The target is a putative RNA-binding Zn ribbon-like protein from Actinomycetes, and the sequence used may be a single domain of it. The binder is a nanobody, numbered sequentially along its chain rather than by an antibody scheme. Every structure and binding outcome described here is computed, not measured.

Target sequence: MSKVVRSDEDLLLTLLNSSPLLDGEPRDELRGPGAGAWLRTHEIPGTPRTSRELRDAIAAVVRGEARPTTLQHYLHAVRQIPVLTEEGVQWKTIGGGIGARAVLAWAALGDRLRACENDQECRLFLIDRSKPNTRRWCSMKTCGNRLKARRHHEKLKSPTD

Starting nanobody: QVQLQESGGGLVQAGDSLRLSCTTSGSTAGYKLMGWFRQAPGEEREFGASILRSDETEYADSVKGRFTISRDNAKNTVYLQMNSLKAEDTAVYYCAASRGYSFTRPEDADYWGQGTQVTVSS

Predicted starting complex, target first:
Amino acid sequence: MSKVVRSDEDLLLTLLNSSPLLDGEPRDELRGPGAGAWLRTHEIPGTPRTSRELRDAIAAVVRGEARPTTLQHYLHAVRQIPVLTEEGVQWKTIGGGIGARAVLAWAALGDRLRACENDQECRLFLIDRSKPNTRRWCSMKTCGNRLKARRHHEKLKSPTD
Amino acid sequence: QVQLQESGGGLVQAGDSLRLSCTTSGSTAGYKLMGWFRQAPGEEREFGASILRSDETEYADSVKGRFTISRDNAKNTVYLQMNSLKAEDTAVYYCAASRGYSFTRPEDADYWGQGTQVTVSS
């Protein structure tokens, strides 16, 4: 039985967050013998290798390390076709696989998809769906608390002259 | 969040060179593009040059070949080297930063410096 299809935005975020820092050590869920199982658990089509390539290409763009045009090849097979309905022509997007879905989700999100600003300790991404669009960290529990600890430490280093 | 401070403007003769600096402070982790816009009297702000975190650059056609944007991450500074200056380069030059992927219109920038005047006399 087919499962409920994840939104392309959730799929993209899950893919981007497959290479976190855990206790300061790099991890990559898409490397090693467990990578295939990880992809199946998260319902992400593709192989570990092609999924790493897609993830890293989009991550580089989101971090400003590459231009958006480096993703163009994922859209090569994408087409829009007109479909007649009782309400006129509806334009349907077809073609492309998981790469096209991820890149189109990235494009639709714009600057709402961002890297966590705690970039010394965190390699995660976030999607800010709020009106202000000012969220800076992947979560307060993870990175907000690290910044509180750092500010406290900086206060202790201040001279008491 | 990010604060931008321009310096290096002034009055020069046509044909001269000038180097603008833009020093950043605060968090820059979320910004992909930095660069320069300029505004001549009576005109709208127009794109001049931009630099990506990868150091890839883009230039307006009117300055291509004469201006060079660069970055020194150790000093948190972006530079605009302006060579072969012309009277039409006279403008207020604004440093800007963007969280987005485009840097060709003023609406693309999220933060702005206060501007530095460049005046090129003939």

The site comprises a helix end and loop running from target Val61 to Pro68, the helical Trp106, and a polar surface that includes Asp111, Arg114, Glu117 and Asn133. At the start, the nanobody's CDR2 lies along target Gly64 to Arg67, CDR1 reaches Val62, Gly64 and Glu117, and CDR3 spans the nonpolar and polar parts. Each variant is built on and compared with the baseline, the best design up to that point.

Mutating glycine 30 to proline, glutamate 56 to glutamine and glutamate 58 to tyrosine lowers predicted affinity. In CDR1, Pro30 rests against target Glu117, which glycine only grazed. In CDR2, both glutamates give up salt bridges to target Arg67: Gln56 still lies against it, while Tyr58 hardly reaches it. Binder Tyr101 also loses contact with target Val62. The lost charge pairing is a plausible cause, but the mutations are not tested separately here.

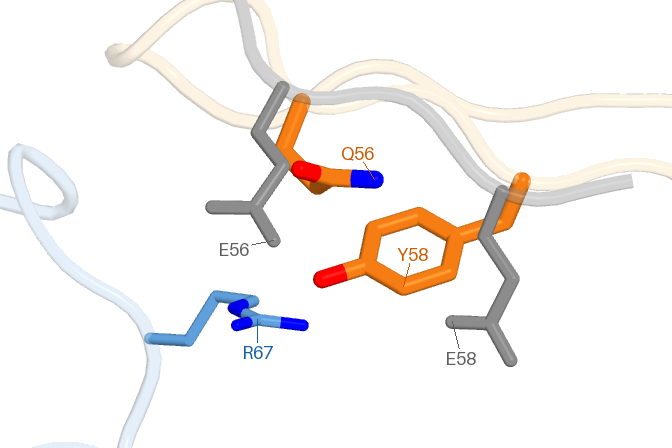
Glutamate 56 to glutamine and glutamate 58 to tyrosine beside target Arg67, with old side chains in gray, new ones in orange and target residues in blue. In every panel, a dashed line is a polar contact in that particular model; the text follows the consensus of the predictions, so the two can differ.

With serine 54 to tyrosine, threonine 57 to asparagine and tyrosine 101 to glutamine, the nanobody is far less likely to bind, by the model. No reliable complex is predicted. In the baseline, Ser54 makes a backbone hydrogen bond with target Gly64, and Thr57 only brushes target Arg67. Tyr101, in CDR3, sits against target Val61, Val62, Pro68 and Trp106 and hydrogen-bonds to that tryptophan. Glutamine is a poor match for this nonpolar patch, though the CDR2 mutations may also contribute.

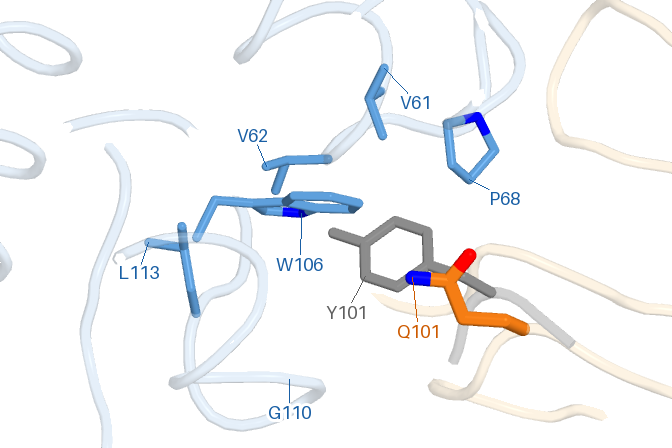
Tyrosine 101 to glutamine, with target Val61, Val62, Pro68, Trp106, Gly110 and Leu113.

Leucine 52 to asparagine, in CDR2, is expected to enhance affinity, and this variant becomes the baseline. Leucine pressed against target Gly64, Ala66 and Arg67, whereas asparagine touches that loop only lightly. The gains appear in its neighbors: binder Arg53 now contacts target Glu65, Ser54 trades its hydrogen bond with Gly64 for one to the Glu65 backbone, and the Thr57 backbone bonds to Arg67. A polar side chain may let CDR2 settle better against a loop rich in exposed backbone.

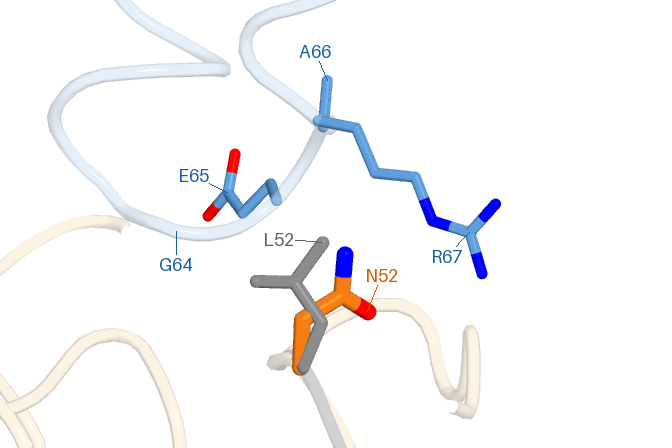
Leucine 52 to asparagine, with target Gly64, Glu65, Ala66 and Arg67.

Predicted affinity falls sharply for tyrosine 101 to isoleucine, and the model cannot place the nanobody with confidence. Isoleucine is nonpolar, but it is shorter, branched and unable to hydrogen-bond to target Trp106. Since this mutation stands alone, it suggests that the patch around target Val61, Val62 and Pro68 needs more than hydrophobicity, probably the ring's breadth, its hydroxyl or both.

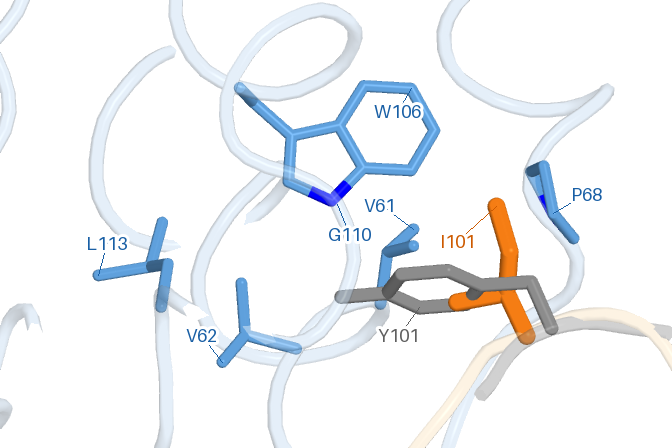
Tyrosine 101 to isoleucine, with target Val61, Val62, Pro68, Trp106, Gly110 and Leu113.

Arginine 53 to tryptophan is expected to reduce affinity greatly, leaving no dependable binding mode. This CDR2 arginine pairs its backbone with that of target Gly64 and lies against Gly64 and Glu65. Tryptophan could in principle keep the backbone bond, so its rigid bulk or its lack of charge near the glutamate is the likelier problem.

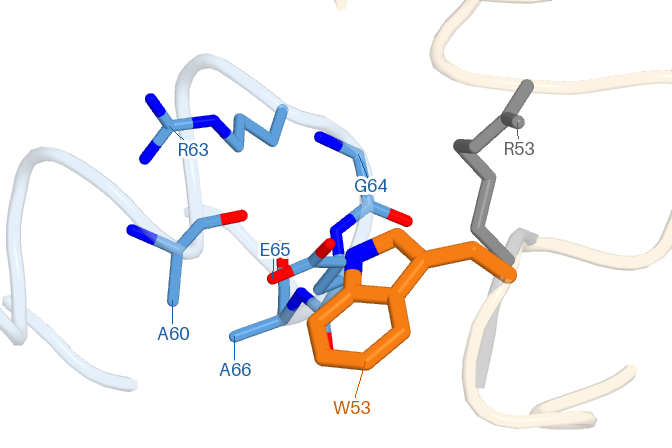
Arginine 53 to tryptophan, laid onto the baseline pose, with target Ala60 and Arg63 to Ala66.

Combining tyrosine 31 to proline, arginine 99 to isoleucine and tyrosine 101 to asparagine makes binding much less likely, by the model, which finds no convincing arrangement. Tyr31 has no stable target contact, although proline could reshape CDR1. Arg99, in CDR3, forms a salt bridge with target Asp111 and a hydrogen bond to the Asn133 backbone, and an isoleucine side chain can make neither. The ring at binder position 101 is removed too, so no single mutation can be blamed.

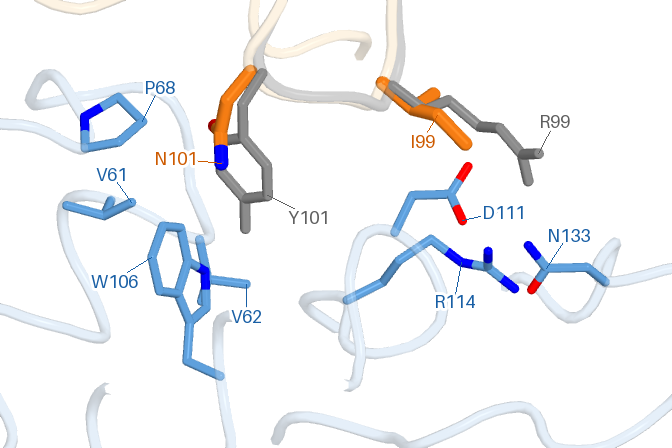
Arginine 99 to isoleucine and tyrosine 101 to asparagine, laid onto the baseline pose, with target residues including Trp106, Asp111 and Asn133.

For arginine 53 to tyrosine, predicted affinity drops steeply and the complex is again uncertain. Like tryptophan, tyrosine puts a neutral ring where a flexible, charged chain lay along target Gly64 and Glu65. Its hydroxyl does not appear to compensate.

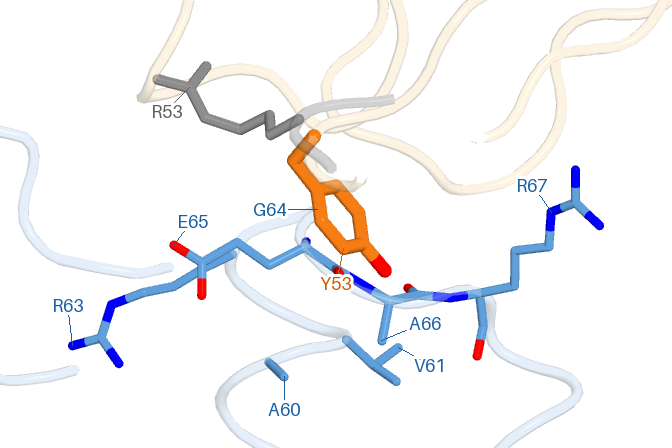
Arginine 53 to tyrosine, laid onto the baseline pose, with target Ala60, Val61 and Arg63 to Arg67.

Serine 27 to lysine, arginine 99 to tryptophan and tyrosine 101 to valine together bring a large fall in predicted affinity. Ser27, in CDR1, hydrogen-bonds to target Glu117 in the baseline. Lysine might pair with that acid, but no credible complex emerges to show it. The variant also removes both the charge facing target Asp111 and the ring facing Trp106, and valine shares the shortcomings of isoleucine at binder position 101.

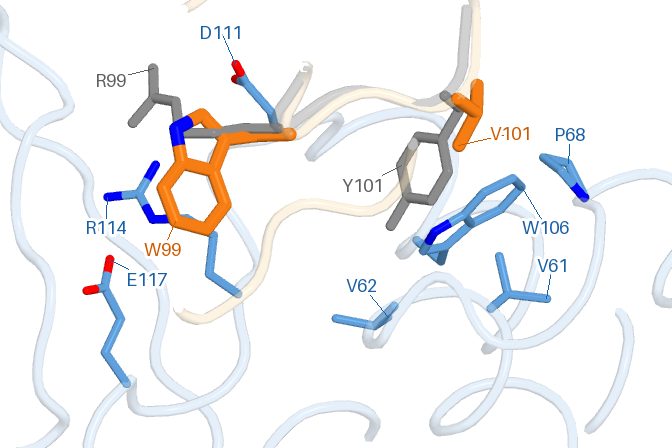
Arginine 99 to tryptophan and tyrosine 101 to valine, laid onto the baseline pose, with target residues including Trp106, Asp111 and Arg114.

With serine 54 to glycine, glutamate 56 to aspartate and aspartate 110 to tyrosine, predicted affinity rises, and all three mutations enter the baseline. Gly54 gives up serine's hydrogen bond to the target Glu65 backbone, while the shorter Asp56 keeps the salt bridge to target Arg67. In CDR3, Tyr110 only skims target Thr134, replacing an aspartate that had no persistent contact in the baseline. Elsewhere, binder Asn52 moves against target Gly64 and hydrogen-bonds to its backbone, and binder Arg99 comes to rest on target Arg114. A closer CDR2 fit or less negative charge near target Asp111 could explain the gain, but the contributions cannot be separated.

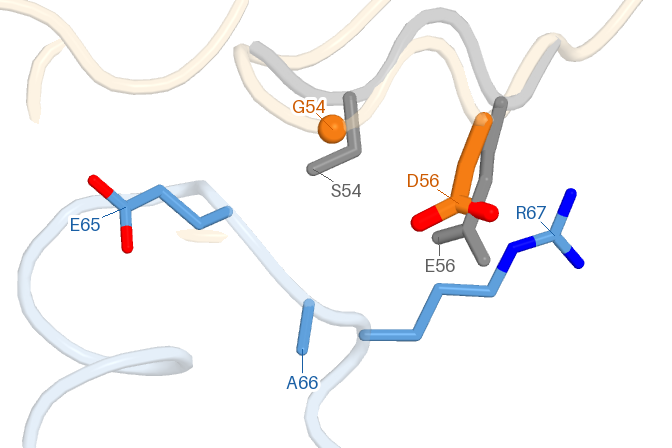
Glutamate 56 to aspartate and serine 54 to glycine, with target Glu65, Ala66 and Arg67.

The model rates arginine 53 to proline as far less likely to bind and settles on no clear pose. Proline removes the charge, lacks a backbone amide hydrogen and restricts the loop's shape. Any of these could upset the pairing with target Gly64 and Glu65.

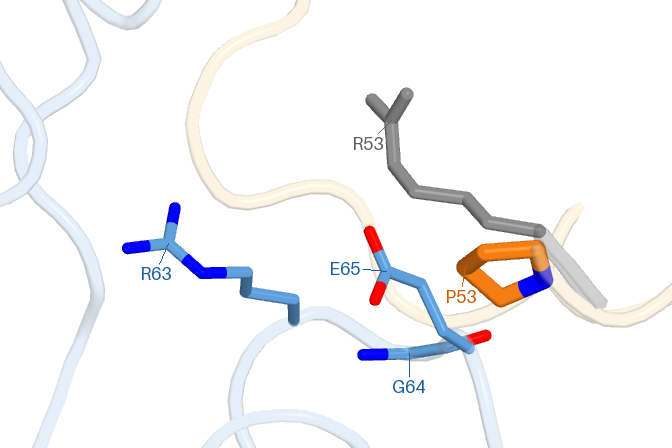
Arginine 53 to proline, laid onto the baseline pose, with target Arg63, Gly64 and Glu65.

Arginine 53 to serine is expected to cause a large loss of affinity. The nanobody still docks, and Ser53 retains the backbone bond with target Gly64 and the contact with Glu65, losing only the packing against Gly64. That small change hardly accounts for the result. It does suggest that avoiding bulk and keeping the backbone bond are not enough, and that length or positive charge matters.

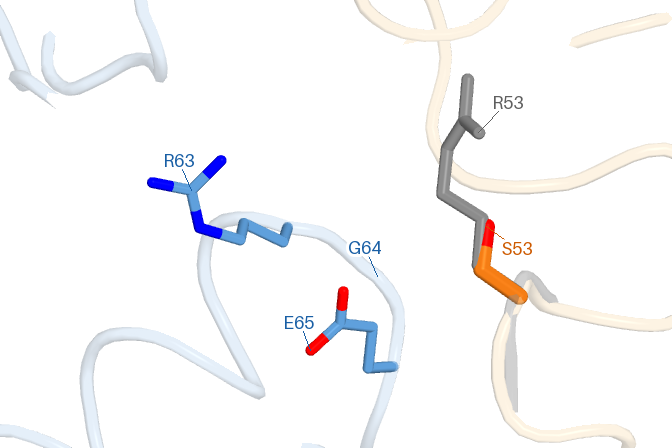
Arginine 53 to serine, with target Arg63, Gly64 and Glu65.

Predicted affinity falls a long way with alanine 29 to histidine, lysine 32 to tyrosine and arginine 99 to glutamine. In the baseline's CDR1, Ala29 fits against target Glu117 and Asp119, and Lys32 against Val62 and Gly64. Rings may crowd these positions, and glutamine cannot form a salt bridge with target Asp111. With no trustworthy structure for the variant, these explanations remain tentative.

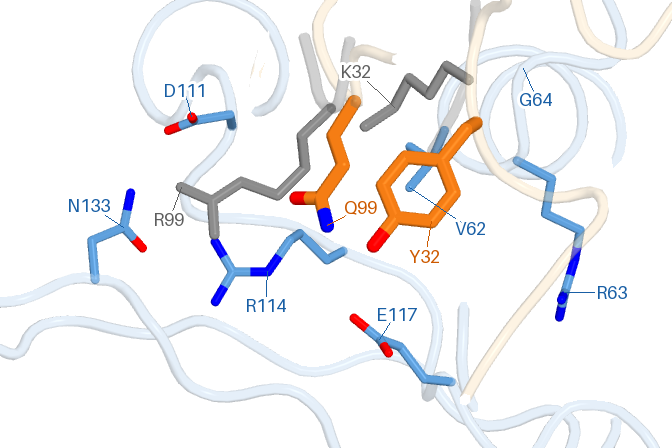
Arginine 99 to glutamine and lysine 32 to tyrosine, laid onto the baseline pose, with target residues including Val62, Gly64 and Asp111.

Asparagine 52 to aspartate leaves the nanobody much less likely to bind, by the model, and without a well-defined position on the target. The side chains are nearly the same size, but aspartate cannot donate a hydrogen bond to the target Gly64 backbone. It also brings negative charge near backbone carbonyls and target Glu65. Because leucine docks here without donating such a bond, the charge is the more probable cause.

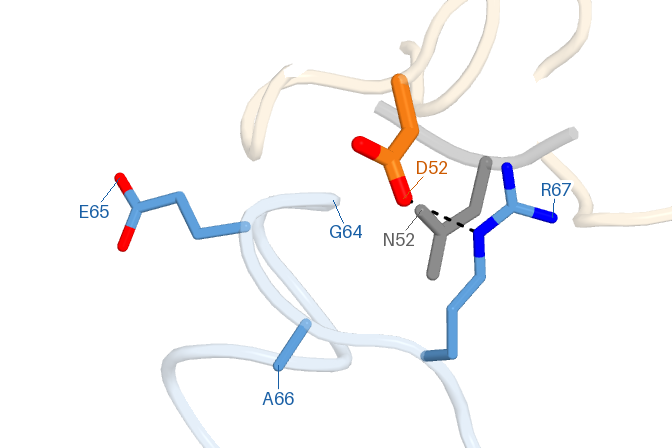
Asparagine 52 to aspartate, with target Gly64, Glu65, Ala66 and Arg67.

Changing arginine 99 to aspartate is expected to reduce affinity. Asp99 makes no lasting contact, so the salt bridge to target Asp111, the bond to Asn133 and the packing on Arg114 all disappear. It does not pair with target Arg114, despite their opposite charges. CDR1 shifts as well: Ala29 leaves target Glu117 and Asp119, and Lys32 exchanges packing on target Val62 for a bond to its backbone. Arginine's reach and pairing with the acid seem to outweigh any repulsion from target Arg114.

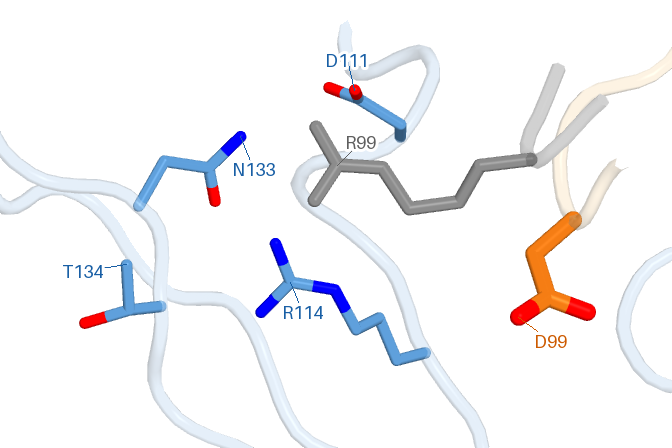
Arginine 99 to aspartate, with target Asp111, Arg114, Asn133 and Thr134.

Arginine 53 to lysine raises predicted affinity and is adopted as the baseline. Lysine keeps the backbone bond with target Gly64 and the contact with Glu65, but no longer packs against Gly64. Binder Ala29 loses its contact with target Glu117, and Asn52 its hydrogen bond to Gly64, so the contacts do not explain the gain. Serine makes the same contacts as lysine at this position yet fares much worse, which points to a long, positive side chain near target Glu65, although no salt bridge is modelled.

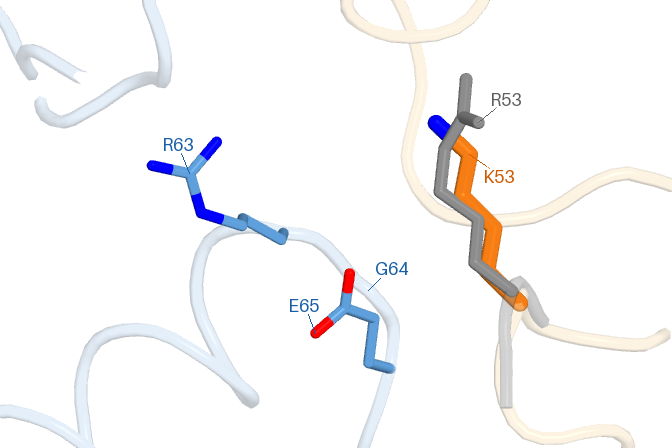
Arginine 53 to lysine, with target Arg63, Gly64 and Glu65.

Aspartate 56 to glutamine leaves predicted affinity essentially unchanged, and the baseline keeps aspartate. Gln56 still lies against target Arg67 and replaces the salt bridge with a hydrogen bond to its backbone. Charge here seems dispensable while binder Glu58 pairs with that arginine. This hints that the earlier variant containing Gln56 suffered more from Tyr58 or Pro30, or from losing both acids, though its background differs.

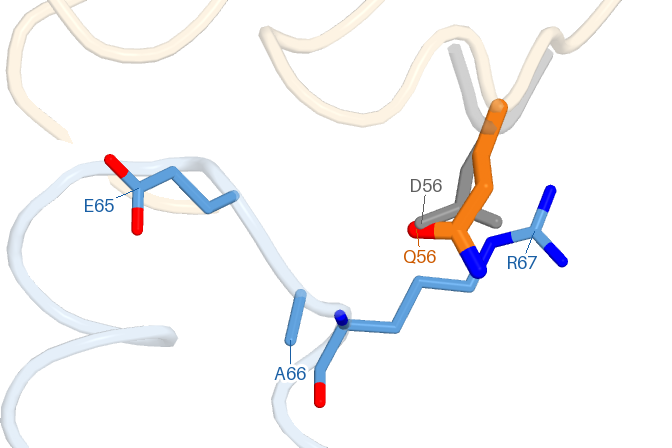
Aspartate 56 to glutamine, with target Glu65, Ala66 and Arg67.

The best design overall carries leucine 52 to asparagine, arginine 53 to lysine, serine 54 to glycine, glutamate 56 to aspartate and aspartate 110 to tyrosine. By the model, it is far more likely to bind than the starting nanobody, and its interface is predicted with confidence.

Final nanobody: QVQLQESGGGLVQAGDSLRLSCTTSGSTAGYKLMGWFRQAPGEEREFGASINKGDDTEYADSVKGRFTISRDNAKNTVYLQMNSLKAEDTAVYYCAASRGYSFTRPEDAYYWGQGTQVTVSS

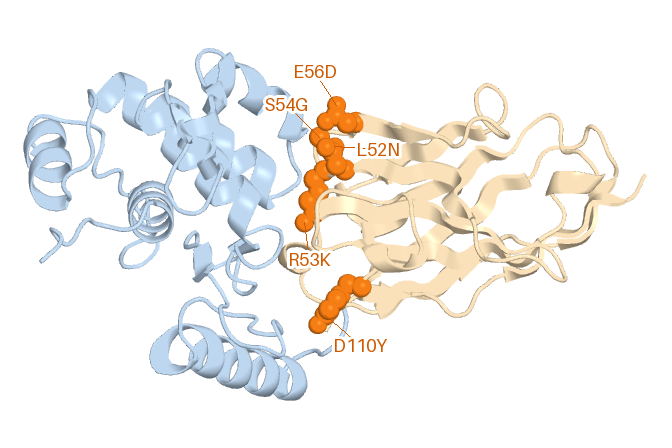
The whole final complex, with the target in pale blue, the nanobody in pale orange and the side chains that differ from the start as orange spheres.

Against this target, the predictions favor tyrosine at binder position 101, covering target Val61, Val62 and Pro68 and bonding to Trp106, and arginine at binder position 99, reaching target Asp111 and Asn133. Along the target's Gly64 to Arg67 loop, they favor a neutral amide at binder position 52 and a long, positive side chain at 53, with lysine ahead of arginine. Binder position 56 accepts an acid or glutamine, while Glu58 is probably worth keeping opposite target Arg67. Binder Gly54 and Tyr110 are supported only in combination with Asp56, and the CDR1 contacts of Ser27, Ala29 and Lys32 are retained without individual tests. The predictions argue against aspartate at binder position 52 or 99, against aromatic residues, proline or serine at 53, and against giving up the tyrosine at 101.